# Mutating a minibinder against an Algoriphagus TonB family protein

The target was a TonB family protein from Algoriphagus, possibly a single domain of it.

Target sequence: MYFYPIEESDTASYFYKSITSEDKNGNAIERVFTKSDQLVRITRSSYNAEGRFNQEETENYNLSGELISQKTKNTDNGLFLAKYYDKGTYIGEALLTVDRTYEITKPGSSDVVTTEFNEFEPAPFTDKLIWQKHLMKNLSYPQEARSKRAEGTVIVALHITEQGKLEKIEIVNPVGSEKSLIEEVLRVTKSYKGQFLPARDLDGNPIKGWLTIPVRFKLS

Starting minibinder sequence: SDDLSDDERFDEYLEILENKARELGLDPDDPDLEVAIEAVPPKDGSGYFLKLIFVDKDGNEVAAIAINPDDDDDEVYTAEEFAEEFGDDDDDD

Backbone model:
Amino acid sequence: MYFYPIEESDTASYFYKSITSEDKNGNAIERVFTKSDQLVRITRSSYNAEGRFNQEETENYNLSGELISQKTKNTDNGLFLAKYYDKGTYIGEALLTVDRTYEITKPGSSDVVTTEFNEFEPAPFTDKLIWQKHLMKNLSYPQEARSKRAEGTVIVALHITEQGKLEKIEIVNPVGSEKSLIEEVLRVTKSYKGQFLPARDLDGNPIKGWLTIPVRFKLS
Amino acid sequence: SDDLSDDERFDEYLEILENKARELGLDPDDPDLEVAIEAVPPKDGSGYFLKLIFVDKDGNEVAAIAINPDDDDDEVYTAEEFAEEFGDDDDDD
């Protein structure tokens, strides 16, 4: 799941291409670009000889080309340290620990705060797994889809307001999805009565944003 | 009364999925694993089943349990048990 700050004329923000290459030592580099060829992510895979682990270093950029985060991930165990920036200024960091919690550090504070959410990358839901709980309660396999032996993943896009309200629902892959599966995804999505967390701009202000969610149907 | 809420039932199912993942050698706290729901029709056409799954970063299902959300019982199936009892078998021996 991922929020993008997008223009109201856009139905979704997607990365349309990635380009892979190698550095002088043969380490993989991946660059990800928007539909408008703007660089938004660089990922470098390497071996950290000093720490003796495989690592992945990811840099994310906003649409103005400014660094917004740098993450160093130990790919052997999935733990990471992410540093966050606003207009070139370090604003803090999050360490993911083995307890599935974040240790948050900010400039000017001596305290490390332990939380369940990374405040620098807000989650779209007010509670962990609330969407999965909603699907468990409400999702069913449509009889028409079963009769046709239709299956697949329907990707729904939700337009979330600055107040965390669901404003619009669109299907990302309507051509590749059977009609009754689409109808079930729309029904279940419309039945969700909880509040979403809004997307945020770089200054932390709530903005309208799109959230994409896969909903899976499988015949066996 | 000891009736479980929907949230409490989900938490029980999640614990079972996490134990299954540990049996398979996975770390259920791996941040690259995501919990997901998958709709699955029962073999006999009555009711429906769901799978509670772990999905890896490549979109692969790496652990699963099957549940019947309309049943008051705590019946839970492993992916193997579900396939044996309720699934279609595409390969003949």
């Amino acid at each position: 799941m991922y929020f993008y700050p997008i223009e109201e004329s856009d139905t979704a923000s997607y990365f349309y291409k990635s380009i892979t290459s190698e550095d002088k030592n043969g380490n993989a580099i991946e660059r990800v670009f928007t539909k408008s060829d703007q660089l938004v992510r660089i990922t470098r895979s390497s071996y950290n000889a000093e720490g003796r682990f495989n690592q992945e270093e990811t840099e994310n950029y906003n649409l103005s080309g400014e660094l917004i985060s740098q993450k160093t991930k130990n790919t052997d165990n999935g733990l990471f340290l992410a540093k966050y920036y606003d207009k070139g200024t370090y604003i803090g960091e999050a360490l993911l620990t083995v307890d599935r919690t974040y240790e948050i550090t900010k400039p000017g504070s001596s305290d490390v705060v332990t939380t369940e959410f990374n405040e620098f990358e807000p989650a779209p839901f007010t509670d962990k797994l609330i969407w999965q709980k909603h699907l468990m309660k409400n999702l069913s396999y449509p009889q028409e889809a079963r009769s046709k032996r239709a299956e697949g993943t329907v990707i729904v896009a939700l337009h979330i307001t600055e107040q965390g309200k669901l404003e619009k629902i669109e299907i990302v892959n309507p051509v590749g999805s059977e009609k009754s599966l689409i109808e079930e995804v729309l029904r279940v999505t419309k039945s969700y009565k909880g509040q979403f967390l809004p997307a945020r701009d770089l200054d932390g202000n709530p903005i309208k944003g799109w959230l994409t969610i896969p909903v899976r149907f499988k015949l066996s | 009364s000891d009736d479980l809420s929907d949230d409490e039932r989900f938490d029980e199912y999640l614990e079972i999925l996490e134990n299954k993942a540990r049996e398979l050698g996975l770390d259920p706290d791996d941040p690259d694993l995501e919990v997901a729901i998958e709709a699955v029709p029962p073999k006999d056409g009555s009711g429906y089943f769901l799978k509670l799954i772990f999905v890896d970063k490549d979109g692969n299902e790496v652990a699963a349990i099957a549940i019947n959300p309309d049943d008051d019982d705590d019946e839970v199936y492993t992916a193997e048990e579900f396939a044996e009892e309720f699934g279609d078998d595409d390969d003949d021996d």

All structures and binding effects described here were predicted by computation, and none was measured in an experiment.

## D7→E, R22→K, A39→V and Y48→F

The first mutant combined D7→E, R22→K, A39→V and Y48→F, and predicted affinity decreased sharply. No reliable complex emerged. In the parent sequence, A39 in the binder's first strand had formed backbone hydrogen bonds with target R216 and K218 while resting against L139 and F217. Branched valine may have crowded this pairing, although its effect was not separated from those of the conservative helix and loop mutations.

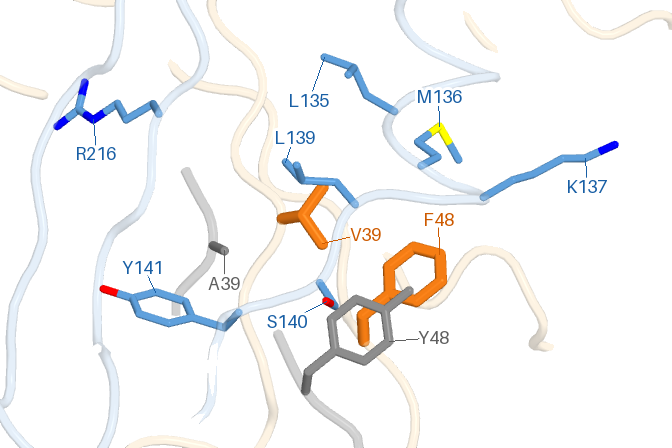
A39→V and Y48→F near target L139, S140, Y141 and R216, with old side chains in gray, new ones in orange and target residues in blue. The close-ups each come from a single predicted structure, whose polar contacts are dashed; the text goes by what most predictions agree on, which may be fewer bonds.

## F10→E, I37→Q, P41→Y and G45→Y

Together, F10→E, I37→Q, P41→Y and G45→Y gave a far poorer predicted binder, with no convincing placement on the target. F10 in the first helix had lain against target L129, Q132, K133 and M136, and I37 in the first strand against Q132 and L135. Polar replacements probably suited this largely hydrophobic surface badly, though the bulky tyrosines could also have interfered.

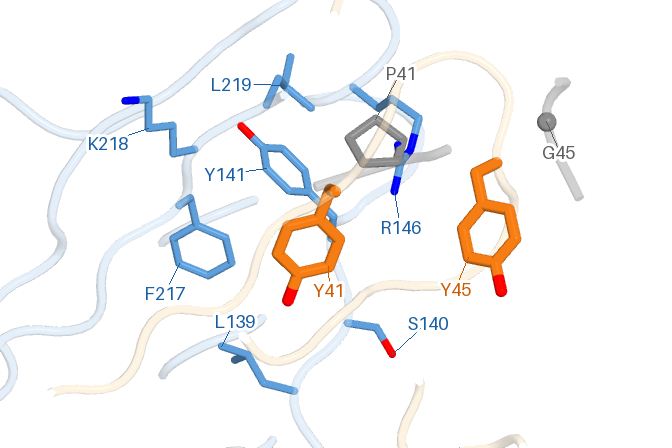
P41→Y and G45→Y beside target Y141, R146 and L219.

## E38→D

On its own, E38→D was predicted to diminish binding greatly. The glutamate, in the first strand, had lain along target R216 and K218. Aspartate kept the charge but was a methylene shorter, suggesting that reach mattered in this parent sequence. The mutant's position was too uncertain to confirm that explanation.

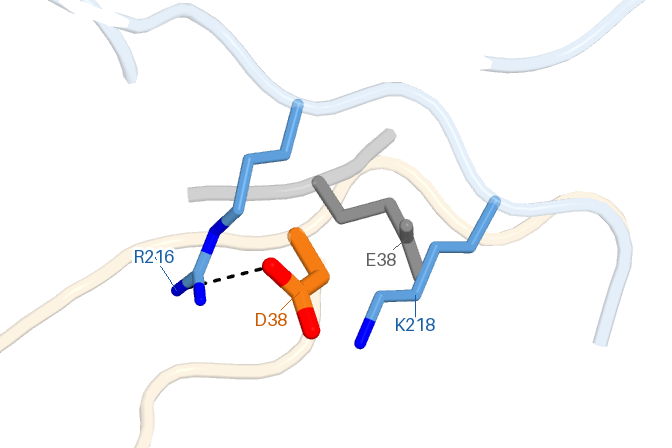
E38→D with target R216 and K218.

## D32→W, A36→P, G45→E and V55→D

Predicted affinity fell steeply with D32→W, A36→P, G45→E and V55→D, and no dependable bound structure was obtained. Tryptophan removed the loop charge that had paired with target K73. Proline, lacking a backbone amide hydrogen, may have disturbed the first strand, and aspartate may have destabilized the second. The individual effects remained unresolved.

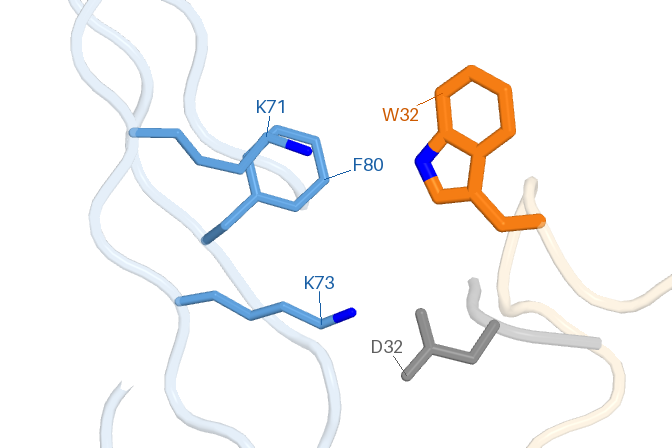
D32→W near target K71, K73 and F80, with the mutant superimposed on the earlier design's pose.

## D32→Y

The single mutation D32→Y made a poorer predicted binder. The loop aspartate had formed a salt bridge with target K73, whereas tyrosine only grazed K73 and T75. The ring apparently offered too little packing to repay the lost charge pair. Elsewhere, binder Y48 lost its contact with target L139.

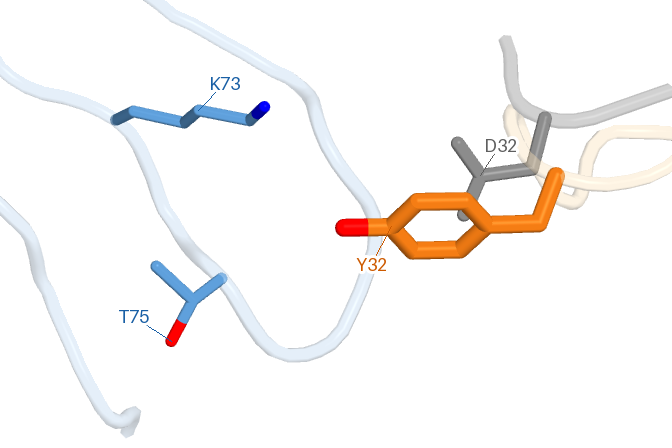
D32→Y beside target K73 and T75.

## Y48→P

With Y48→P, predicted affinity increased, and this mutant became the parent sequence. The loop tyrosine had rested on target L139 and S140, but proline found no lasting partner. Binder D6, V40 and K43 also lost their respective interactions with target K137, S220 and R146. The contacts therefore did not explain the gain. Proline's restricted backbone may have favored a useful loop shape.

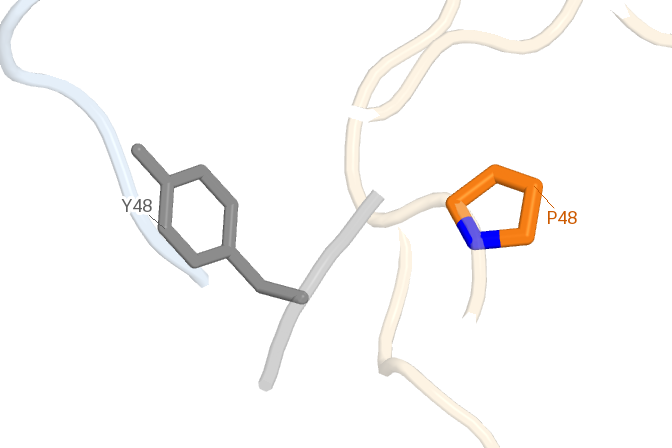
Y48→P, with the old binder superimposed on the new pose and no target residue near enough to draw.

## F10→Y, D30→Y, A39→M and V40→Y

The set F10→Y, D30→Y, A39→M and V40→Y was predicted to diminish binding severely. Binder M39 preserved the strand pairing, and Y40 gained packing against target K218, L219 and S220. However, Y10 exchanged target L129 and Q132 for K137, while binder Y13, I67 and P69 all lost contact with target M136. Disturbed packing around that methionine may have outweighed the additions, though no one mutation could be blamed.

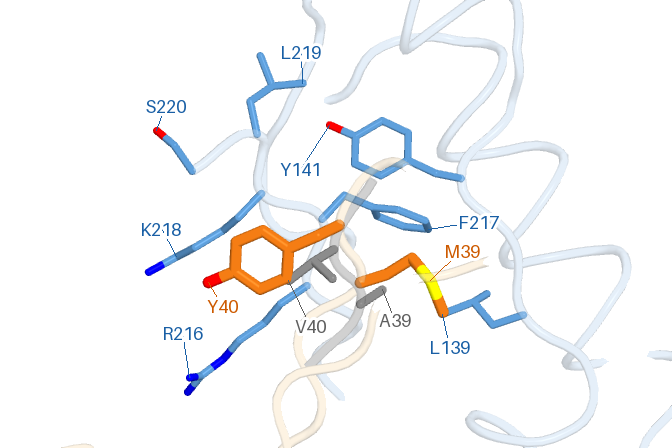
A39→M and V40→Y against target L139, Y141 and R216 through S220.

## L50→Y

Introducing L50→Y in the second strand caused a large decrease in predicted affinity. Like leucine, tyrosine touched target M136 and L139, and it added hydrogen bonds to their backbones. Yet binder I67 and P69 lost their hold on M136, suggesting that the larger ring fitted only at the expense of neighboring packing.

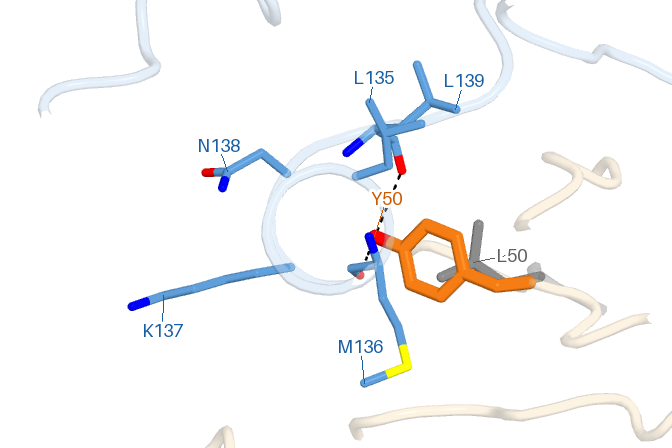
L50→Y beside the target segment from L135 to L139.

## E38→N

The E38→N mutant was a poorer predicted binder than the parent sequence. Asparagine still lay against target R216 and K218, but a neutral amide presumably complemented these basic residues less well than a carboxylate. A salt bridge from binder D6 to target K137 and a hydrogen bond from binder K51 to the target S220 backbone appeared without making up the difference.

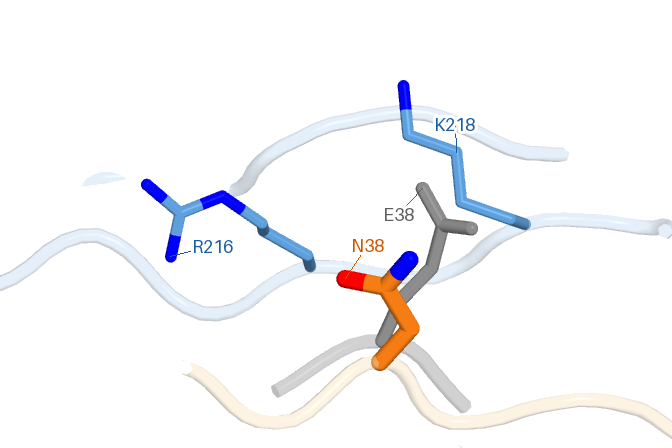
E38→N next to target R216 and K218.

## D7→E, A39→I, P42→K and D88→L

Combining D7→E, A39→I, P42→K and D88→L greatly decreased predicted affinity and left the binding arrangement uncertain. Binder D7 had formed a salt bridge with target K137, and the P42 backbone a hydrogen bond with target R146. Either could have been disturbed. This was also another setback involving a larger residue at position 39, consistent with limited room beside target L139, Y141 and F217.

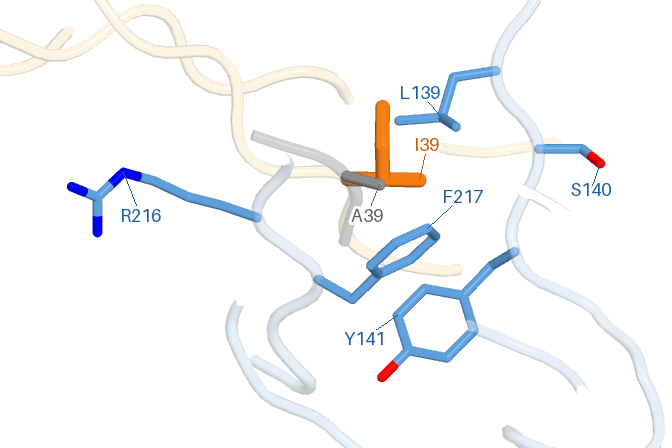
A39→I among target L139, Y141, R216 and F217.

## I37→V, E38→D, P41→Q and K43→L

The mutations I37→V, E38→D, P41→Q and K43→L were predicted to boost binding, and all were carried into the new parent sequence. V37 kept contact with target Q132 and L135 and added M136, while D38 formed salt bridges with target R216 and K218.

Q41 retained proline's contacts with target Y141, R146 and L219 and added backbone hydrogen bonds to K218 and S220. Where K43 had lacked a stable partner, L43 lay against target L219 and S220 and paired with the S220 backbone. Binder P48 now reached target Y141 and R146, although P42 lost its hydrogen bond to R146.

Replacing proline supplied a backbone amide hydrogen, which plausibly helped extend the strand pairing, but the gain belonged to the set as a whole. E38→D had been strongly unfavorable alone, so its effect apparently depended on the surrounding sequence.

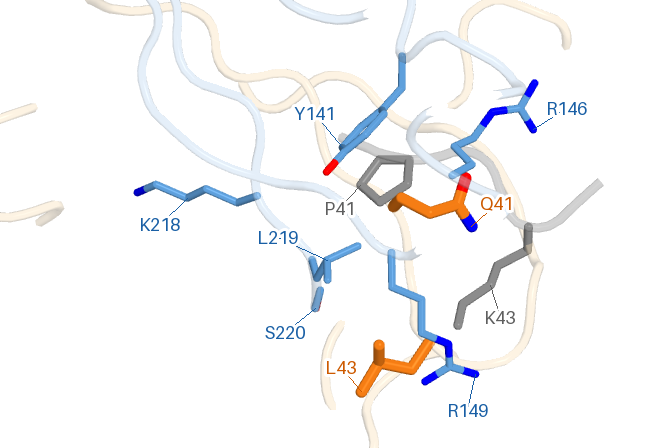
P41→Q and K43→L with target Y141, R146 and K218 through S220.

## F82→Y

After F82→Y in the second helix, predicted affinity was essentially unchanged, and the mutation was not kept. Phenylalanine had only brushed target S220, whereas tyrosine packed against it and formed a hydrogen bond. A bond to this terminal residue may have offered little advantage over hydrogen bonding to water.

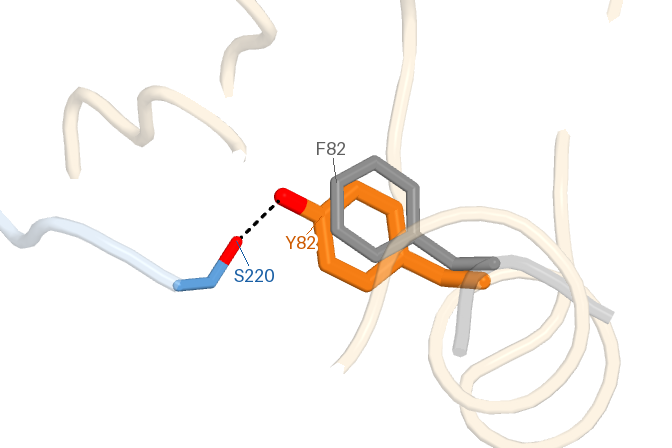
F82→Y beside target S220.

## N68→D

N68→D gave neither a better nor a poorer predicted binder, so the parent sequence stood. Neither residue at this loop position made sustained contact with the target. A salt bridge appeared elsewhere, between binder D27 and target R100, without evident benefit.

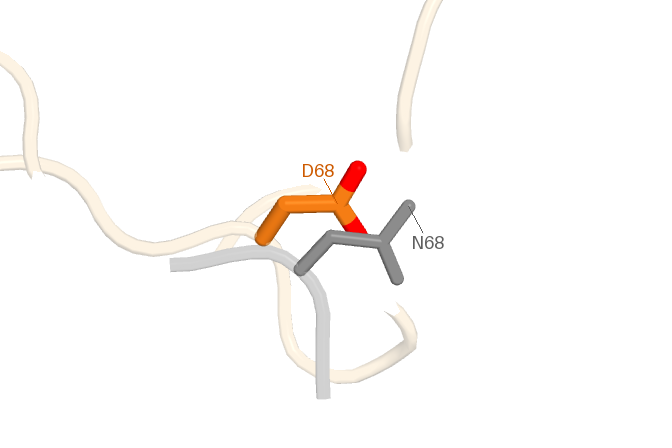
N68→D, with no target residue close enough to be shown.

## L50→Y in the updated parent sequence

When L50→Y was made in the updated parent sequence, predicted affinity decreased. Tyrosine stayed against target M136 but traded packing on L139 for a hydrogen bond to its backbone. Despite gains elsewhere, binder P48 lost contact with target Y141 and R146, and L43 lost its packing against S220. Extra bulk again seemed to unsettle nearby contacts.

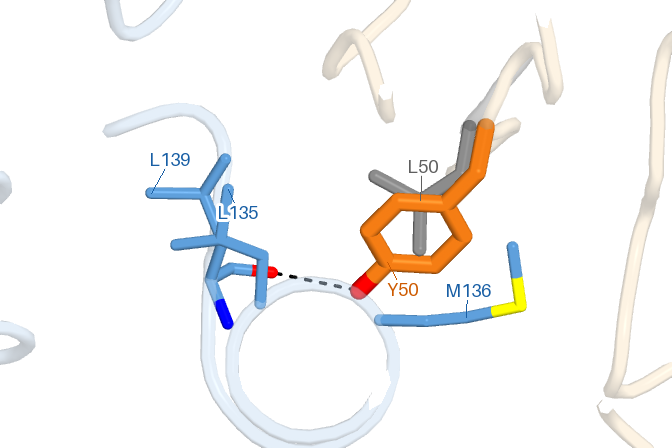
L50→Y with target L135, M136 and L139.

## S5→T, L50→Y, D71→A and D74→I

A much poorer predicted binder resulted from S5→T, L50→Y, D71→A and D74→I. Y50 touched target M136 and L139 and bonded to the L139 backbone, while P48 again parted from target Y141 and R146. Loop positions 5, 71 and 74 had no persistent target partners before or after, so the contacts did not explain why the decline exceeded that with L50→Y alone.

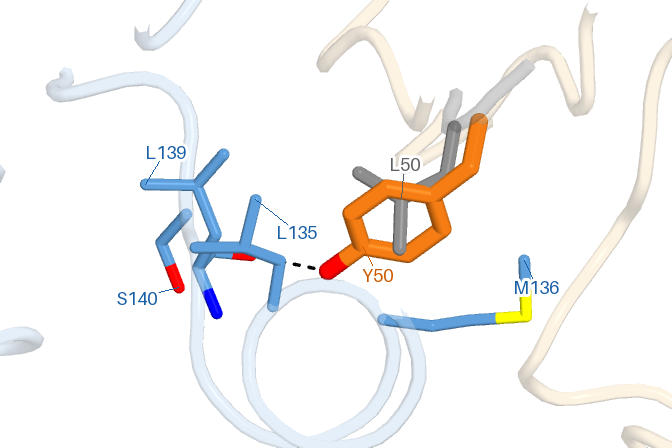
L50→Y near target L135, M136, L139 and S140.

## Q41→W, L43→H, G47→Y and F86→S

Jointly, Q41→W, L43→H, G47→Y and F86→S were predicted to diminish binding. The backbone pairing survived, and W41 added a hydrogen bond to the target R146 backbone. However, H43 lacked leucine's packing against target L219 and S220, and positions 47 and 86 lost their glancing contacts. Binder V37 also left target M136, and P48 left Y141. Reduced hydrophobic packing was a plausible cause, though no mutation was tested separately.

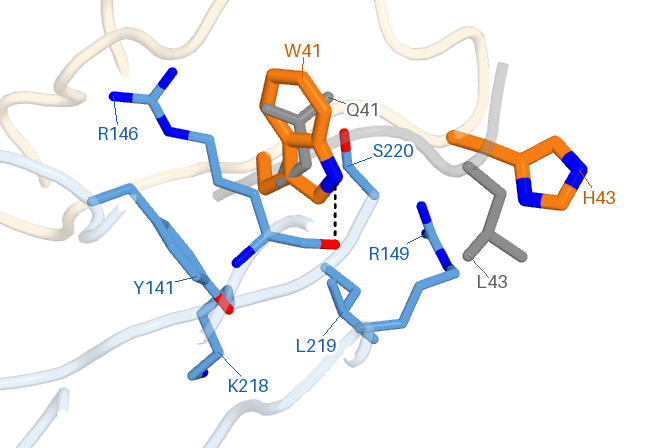
Q41→W and L43→H near target Y141, R146, L219 and S220.

## P42→H

Predicted affinity decreased with P42→H, at the end of the first strand. Both residues only skimmed target S220, so direct contacts explained little. Binder D11 gained a salt bridge with target K133, but P48 lost contact with target Y141, hinting that P42 had helped to position the following loop.

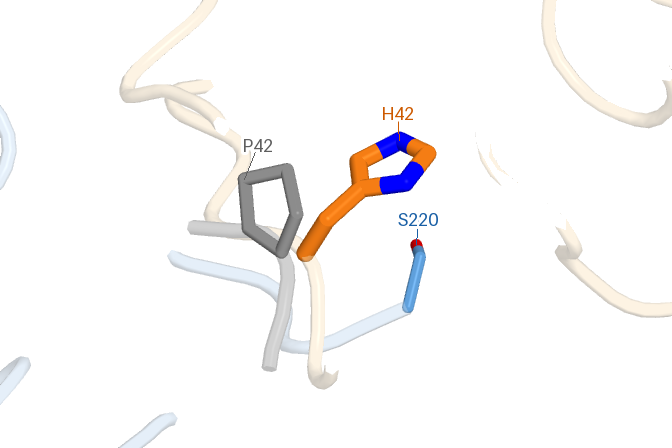
P42→H beside target S220.

## The final sequence and what the target favors

The best design carried I37→V, E38→D, P41→Q, K43→L and Y48→P. It was a far better predicted binder than the starting design, and its interface was modelled with confidence.

Final sequence: SDDLSDDERFDEYLEILENKARELGLDPDDPDLEVAVDAVQPLDGSGPFLKLIFVDKDGNEVAAIAINPDDDDDEVYTAEEFAEEFGDDDDDD

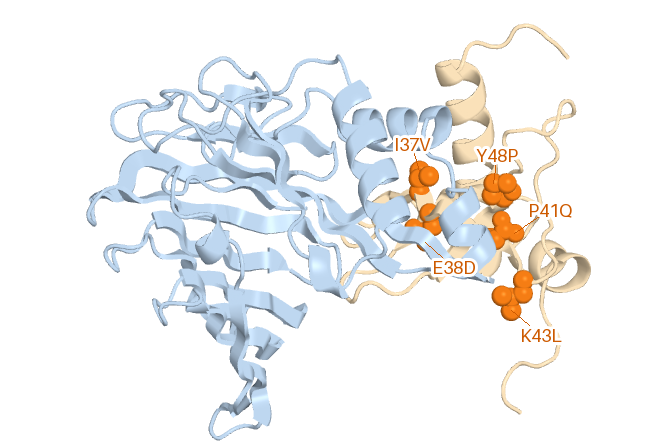
The final complex, with the target in pale blue, the binder in pale orange and side chains that differ from the start as orange spheres.

The predictions favored a binder strand that paired with the target's terminal strand, R216 to S220, through the backbones of positions 39, 41 and 43. The preferred combination had small alanine at 39, glutamine with its available backbone amide at 41, and hydrophobic leucine at 43. An acidic residue at 38 complemented target R216 and K218, although aspartate was favored only alongside the mutations at 37, 41 and 43. Prolines at 42 and 48 were preferred, perhaps for shaping the loop.

The target surface formed by L129, L135, M136 and L139 was best covered by nonpolar side chains: aromatic F10 and aliphatic V35, V37, L50, L52 and I67 on the binder. At its edge, binder D6 paired with target K137.

The predictions argued against tyrosine at binder positions 32 and 50, asparagine at 38 and histidine at 42. Less certainly, because they appeared only in combinations, larger residues at 39 and polar replacements at 10, 37 and 43 were also disfavored. Added side-chain hydrogen bonds brought no predicted benefit in mutants that gave up existing hydrophobic packing.